# Side-chain replacements in a minibinder against a mycobacterial cupin domain protein

The target was a cupin domain protein from Mycobacteriaceae.

Target sequence: MNGTGTGSVGDEESLSIGQWWRILVSGRPHQIIGDDPANPYLLRWFLVPRNPILNVYRHRFCQSDPSVPHDHPWHFASIVIHGRYREVGQHRTVVRGPGSVAFRRASSRHRVELLGQPVTTVILTGPRCRSWGFWCPRPAGPPAFVPWKQFGSGGCGEYTASPAPTTRSTTA

Starting minibinder: DELGKFYIRRRSSDSSSDSDSDSNVLIVYGYRPPGSKKLIPIPPSMVDELLHSGDDENVSVEEV

All structures and binding outcomes here were computed, and none was checked by experiment.

## 1. E49A

Glu49, in the binder's helix, formed a salt bridge with target Arg128, hydrogen-bonded to Trp132 and lay against Trp132 and Trp148. With E49A, the predicted complex seemed more loosely bound, so the starting sequence remained the working design. The candidate could not be placed reliably on the target. Alanine lacks both the carboxylate and the reach of glutamate, and either loss could have mattered.

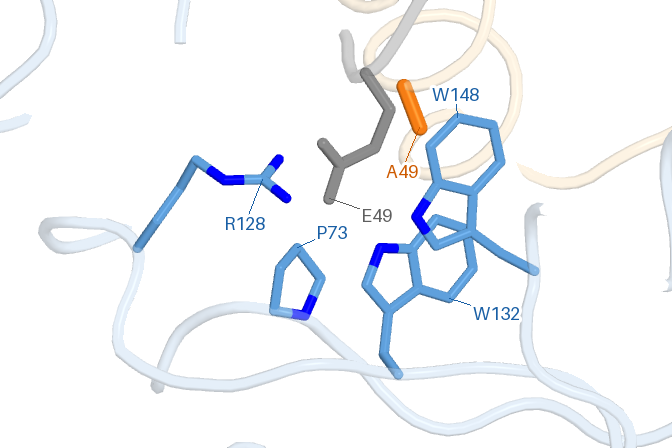
E49A near target Arg128, Trp132 and Trp148, with the old side chain gray, the new one orange and target residues blue. Throughout, dashed lines are the polar contacts of just the one model drawn; the text goes by what most predictions agree on, which may be fewer bonds.

## 2. D48A

The neighboring binder residue, Asp48, made salt bridges with target Arg44 and Arg50. Swapped into the working design, D48A impaired predicted binding and was dropped. The binding mode became uncertain, probably because a methyl group offered nothing to balance the arginines' positive charge.

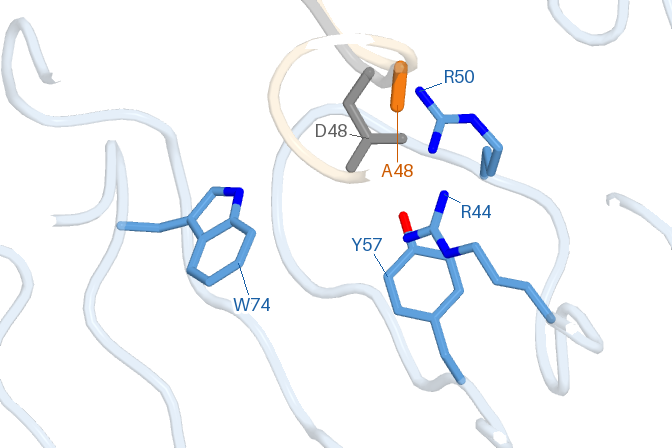
D48A with target Arg44, Arg50, Tyr57 and Trp74.

## 3. S45R and E49K

Binder Ser45, early in the helix, sat against target Pro73, Trp74 and Trp132, while Glu49 paired with target Arg128. The candidate carrying S45R and E49K showed a large loss in predicted affinity and was discarded. No dependable arrangement emerged. Adding positive charges to a helix facing several arginines likely caused repulsion, though the replacements' separate effects were unknown.

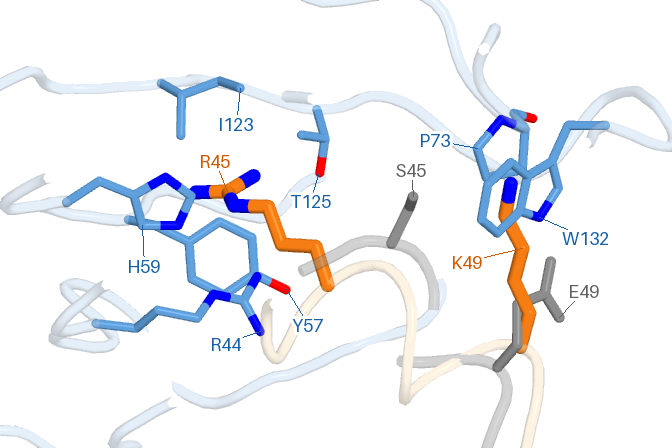
S45R and E49K with target residues including Arg44, Pro73 and Trp132.

## 4. R11Y and D22L

Neither Arg11, on the binder's first strand, nor Asp22, in the following loop, had a lasting contact with the target. The R11Y/D22L candidate was predicted to bind more strongly and became the working design.

Tyr11 now rested on target Pro37, and the backbones of binder Leu22 and Val25 hydrogen-bonded to target Arg28, although binder Leu51 lost touch with target Glu13. An aromatic ring is a good partner for proline, and the loop may have settled differently. Either replacement could have supplied the gain.

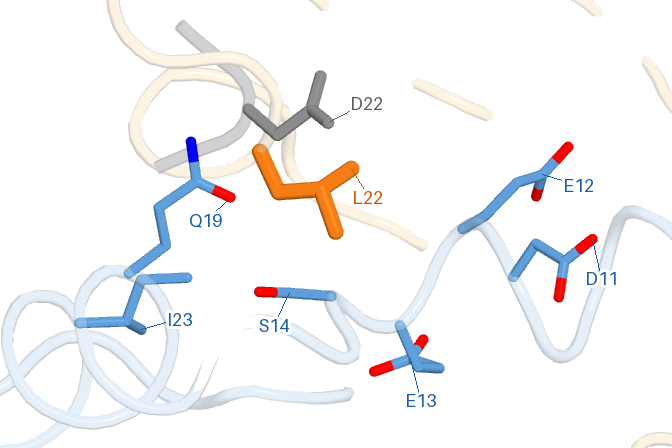
D22L with target residues including Glu13, Gln19 and Ile23.

## 5. I42W and L51F

Binder loop residue Ile42 only grazed target Ile33 and Tyr41, and helix residue Leu51 leaned on target Val9. With I42W and L51F, the modelled complex seemed less tightly bound, and both were left behind. Its geometry was too uncertain to read contacts from. One or both rings may have been too bulky for the space available.

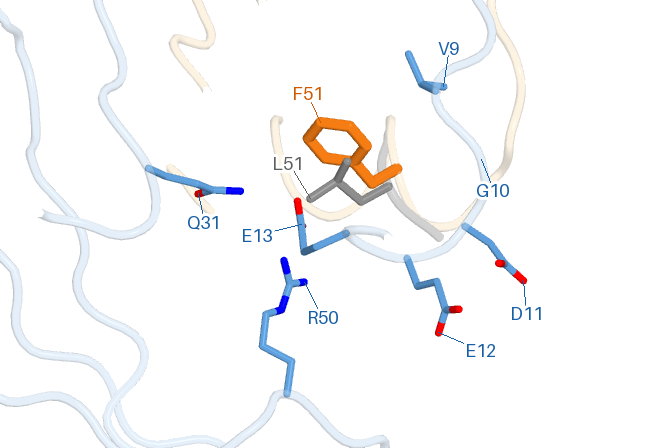
L51F with target residues including Val9, Glu12 and Glu13.

## 6. I8L, I27R, P41I and H52L

On the binder's strands, Ile8 touched target Val9, and Ile27 touched target Glu12 while pairing its backbone with Ile32. Binder loop residue Pro41 met target Tyr41 and Pro66, and helix residue His52 met target Arg128. Together, I8L, I27R, P41I and H52L boosted predicted binding, and all were carried forward.

Leu8 lay against target Glu12. Arg27 kept the strand pairing and hydrogen-bonded to the backbone of that same glutamate. Ile41 extended its contacts to target Gln63, while Leu52 hardly reached Arg128. Elsewhere, binder Leu3 and Pro34 gained contacts around target Lys149 to Ser153, but binder Phe6 left Gly152 and the recent bonds to Arg28 disappeared. Arginine plausibly suited the acidic stretch around Glu12, but no replacement could be credited alone.

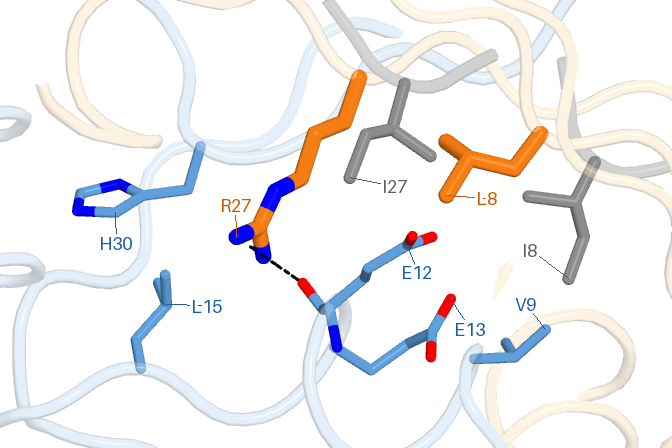
I27R and I8L with target residues including Val9, Glu12 and Glu13.

## 7. P34A

Pro34, in the loop after the binder's second strand, rested against target Ser153. Candidate P34A brought a gain in computed affinity and became the working design.

Ala34 merely brushed target Gly152 and Ser153, so local contacts did not explain the result. Farther away, binder Leu8 met target Glu13, and binder Arg27 exchanged its bond to the Glu12 backbone for a salt bridge with Glu13. Binder Leu39 left target Asp35. Removing proline's backbone constraint may have let the strands seat better.

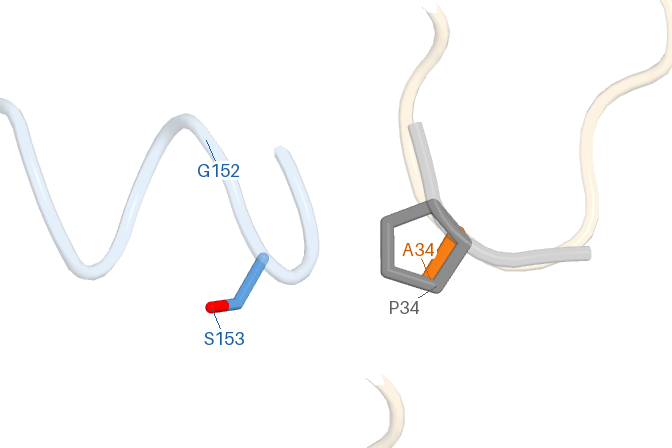
P34A beside target Gly152 and Ser153.

## 8. G4A and E49D

Gly4, near the binder's N-terminus, skimmed target Gly152 and Ser153, and Glu49 still engaged target Arg128, Trp132 and Trp148. The G4A/E49D candidate was predicted to bind much less strongly and was not kept.

The binder shifted, and Ala4 made no consistent contact. Asp49 preserved the salt bridge and hydrogen bond but no longer nestled against the tryptophans. Binder Leu8 and Arg27 lost target Glu13, and binder Asp20 lost target Arg22. The shorter acid may have pulled the binder out of place to reach its partners, although G4A could also have contributed.

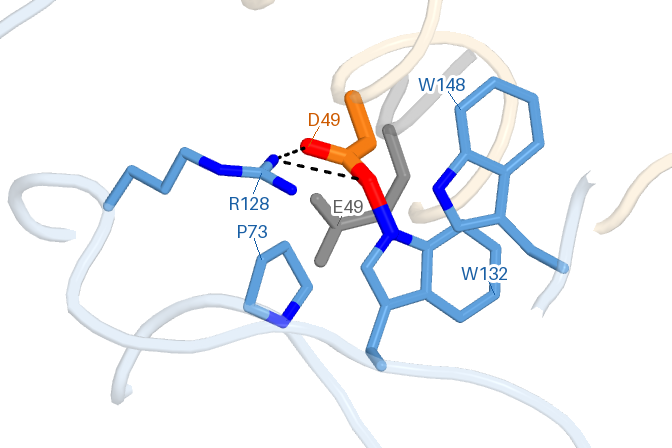
E49D with target Pro73, Arg128, Trp132 and Trp148.

## 9. L3W, Y29F, P43A and L50Y

Binder Leu3 had slight contact with target Ser153. Tyr29, on the second strand, hydrogen-bonded to target Glu13, touched Gln31 and paired its backbone with Ile32 and Gly34. Binder Pro43 sat against target His70, Trp132 and Phe134, and Leu50 against target Trp148.

With L3W, Y29F, P43A and L50Y, the predicted complex seemed far more loosely bound, and the set was dropped. No trustworthy placement was found. Losing the Tyr29 hydroxyl, shrinking Pro43 and crowding Trp148 were all possible causes.

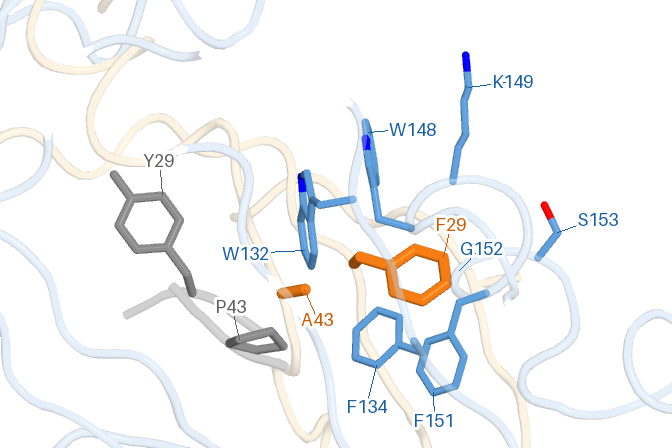
P43A and Y29F with target residues including Trp132, Phe134 and Trp148.

## 10. L3E and Y31M

Leu3 again had only its light touch on target Ser153, while binder strand residue Tyr31 lay on target Gly152 and hydrogen-bonded to its backbone. Introducing L3E and Y31M weakened predicted binding, so the working design stood.

Glu3 found no regular partner. Met31 still covered Gly152 but had no hydroxyl for the hydrogen bond. That loss may have outweighed new contacts from binder Leu39 to target Asp35 and binder Asp55 to target Lys149, though L3E's share was unknown.

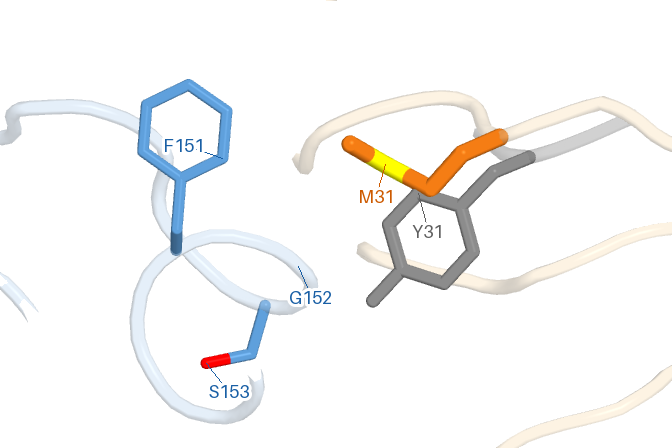
Y31M with target Phe151, Gly152 and Ser153.

## 11. S45L

In the working design, binder Ser45 fitted against target Pro73 and Trp132. Candidate S45L suffered a large drop in predicted affinity and was set aside. Its position on the target was unresolved. Despite those nonpolar neighbors, a branched hydrophobic side chain apparently fitted poorly, perhaps crowding the loop around Pro73.

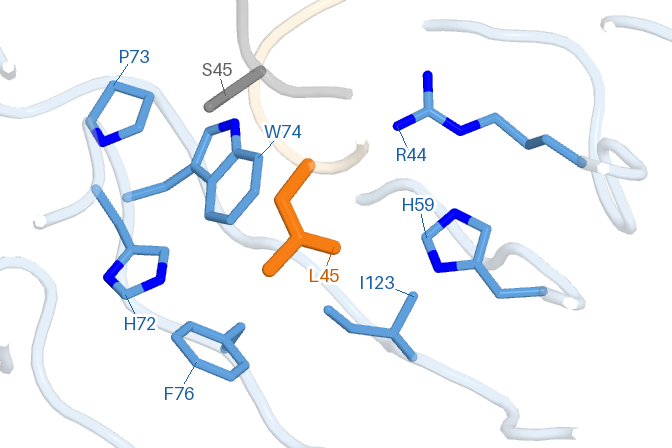
S45L with target residues including His72, Pro73 and Trp74.

## 12. S45Q

The same serine, beside target Pro73 and Trp132, was next changed to glutamine. The S45Q candidate was predicted to bind about as strongly as the working design, which kept its serine.

Gln45 retained both contacts and added a hydrogen bond to the backbone of target Asp71, while binder Leu8 lost target Glu13. Size alone therefore seemed not to explain the leucine result. A flexible, neutral side chain could apparently fit when its polar tip found a partner.

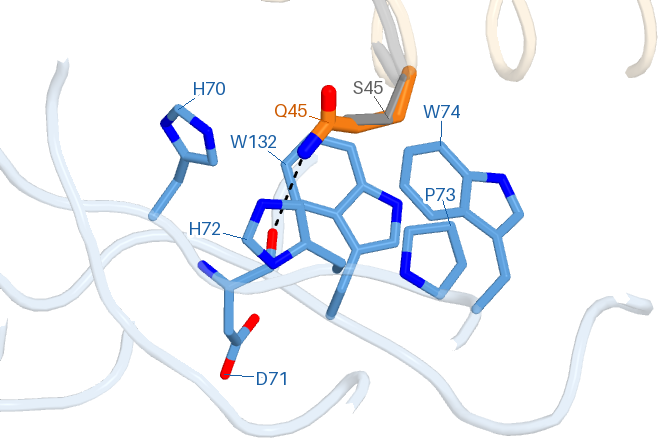
S45Q with target residues including Asp71, Pro73 and Trp132.

## 13. Y31M and S45W

Binder Tyr31 held its hydrogen bond to target Gly152, and Ser45 its place by target Pro73 and Trp132. With Y31M and S45W, the modelled complex seemed much more weakly bound, and neither was retained.

Met31 again touched Gly152 without the bond. Trp45 spread across target His70, His72, Pro73, Trp74 and Trp132, and other contacts appeared, including a hydrogen bond from binder Tyr29 to target Glu12. However, binder Leu8 and Arg27 lost target Glu13, and binder Tyr11 lost target Asp36. The large ring may have made its contacts at the strands' expense, but its effect could not be separated from that of Y31M.

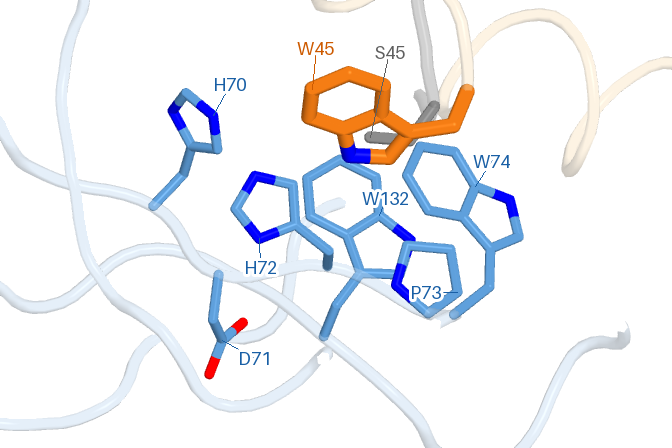
S45W with target residues including His70, Pro73, Trp74 and Trp132.

## 14. R9L, I41N, E49K and D56V

Binder strand residue Arg9 hydrogen-bonded to the backbone of target Gly34 and Asp35. Ile41 contacted target Tyr41, Gln63 and Pro66, and Glu49 paired with target Arg128. Binder loop residue Asp56 touched target Ser8 and Val9 and bonded to the Val9 backbone.

Combined, R9L, I41N, E49K and D56V severely impaired predicted binding and were discarded. The complex had no well-defined arrangement. Charge reversal beside Arg128 was again a suspect, alongside lost hydrogen-bonding groups and a less hydrophobic position 41.

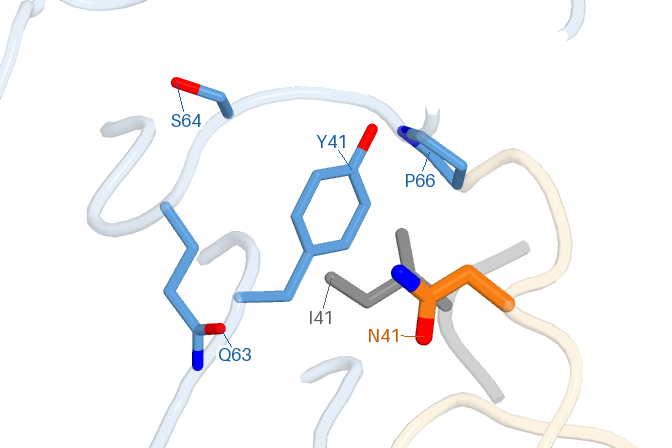
I41N with target Tyr41, Gln63, Ser64 and Pro66.

## 15. S21D

Ser21, in the binder's serine-rich loop, had no persistent target contact. Candidate S21D showed essentially no change in predicted affinity and was not adopted.

Asp21 only skirted target Gln19 and Arg22, while binder Asp20 lost its salt bridge to Arg22. Binder Leu22, Ser23 and Arg27 picked up contacts with target Leu15, Ile23 and His30, respectively. This probably flexible loop seemed to trade contacts without net benefit.

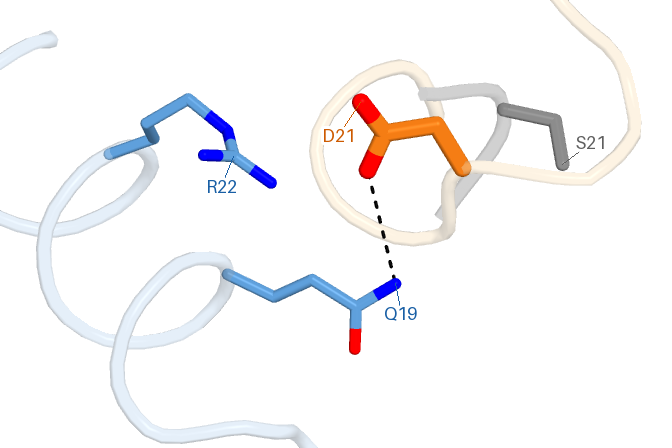
S21D near target Gln19 and Arg22.

## 16. L26Y

Leu26, on the binder's second strand, was tucked among target Arg28, Pro29, Ile32 and Pro37. The L26Y candidate was predicted to bind less strongly, so leucine stayed. Tyr26 kept Arg28 and Ile32 but lost both prolines, suggesting that a long, flat ring filled this hollow less well than a compact branched chain.

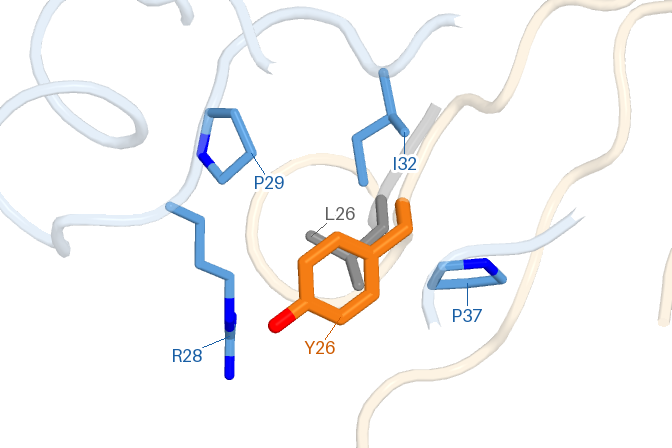
L26Y with target Arg28, Pro29, Ile32 and Pro37.

## 17. E49Y and L50F

Binder Glu49 and Leu50 both lay against target Trp148, with Glu49 also bonded to target Arg128 and Trp132. With E49Y and L50F, the computed complex seemed far less tightly bound, and the pair was dropped. The binder could not be positioned with confidence. Any aromatic stacking apparently failed to make up for the missing salt bridge, the added bulk, or both.

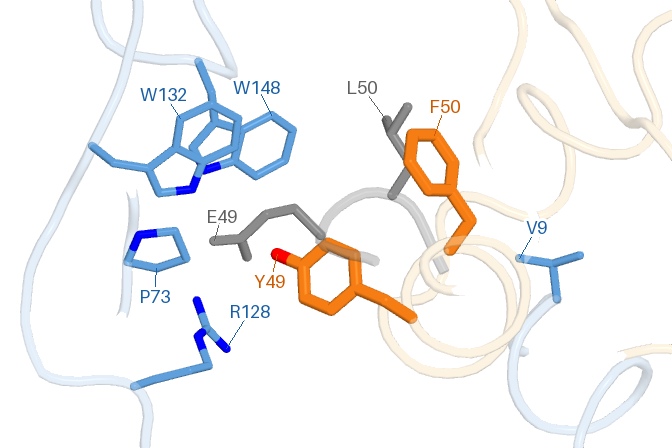
E49Y and L50F with target residues including Arg128, Trp132 and Trp148.

## 18. R10F and L51A

Binder strand residue Arg10 formed a salt bridge with target Glu13, and helix residue Leu51 pressed against that same glutamate. Placed in the working design, R10F and L51A sharply reduced predicted binding and were not kept. No reliable binding mode remained. Both replacements removed something that had met Glu13, a charge in one case and nonpolar surface in the other, so either may have been responsible.

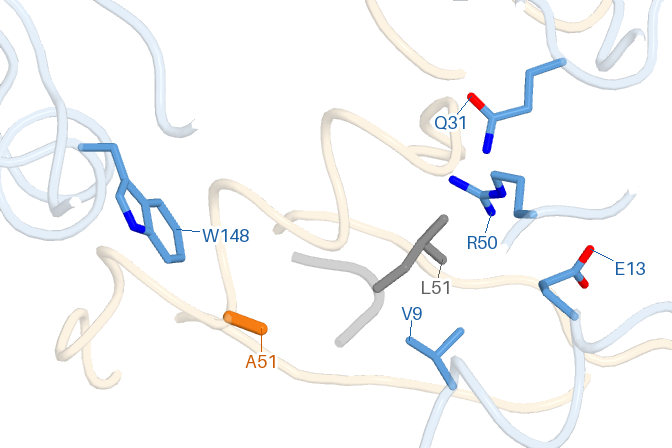
L51A with target residues including Val9, Glu13 and Arg50.

## The resulting design

Candidate 7 was the best overall, carrying I8L, R11Y, D22L, I27R, P34A, P41I and H52L. It was predicted to bind far better than the starting design, with a confidently modelled interface.

Final sequence: DELGKFYLRRYSSDSSSDSDSLSNVLRVYGYRPAGSKKLIIIPPSMVDELLLSGDDENVSVEEV

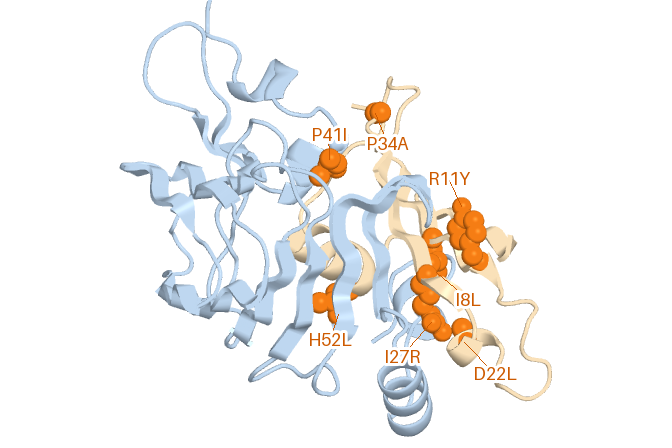
The final complex, with the target pale blue, the binder pale orange and side chains that differ from the start as orange spheres.

## What the predictions favored

The predictions favored a binder helix that met the target's arginines with acids: Asp48 for Arg44 and Arg50, and Glu49 for Arg128. Alanine at either position weakened predicted binding, and every combination that altered Glu49 fared much worse, even with aspartate. Binder Pro43, Met46 and Leu50 supplied nonpolar cover for the target's aromatic patch of Trp132, Phe134 and Trp148. Position 45 suited serine or glutamine, both neutral and polar, whereas leucine was strongly disfavored.

The other main anchor was the binder's second strand, whose backbone at Arg27 and Tyr29 paired with target Ile32 and Gly34. Leucine was preferred to tyrosine at position 26. Target Glu13 was met by binder Arg10, Arg27 and Tyr29, with Leu8 and Leu51 alongside. Alanine was preferred to proline at binder position 34. Tyr11 near target Pro37, Tyr31 at target Gly152 and Ile41 near target Pro66 also belonged to the favored design, though none was tested alone.

The changes to avoid, often on the evidence of combined replacements, were positive charge on the helix's binding face, loss of its acids, and large aromatics at binder positions 42, 45 and 49 to 51. An added contact was no guarantee of better predicted binding, especially when others were lost elsewhere.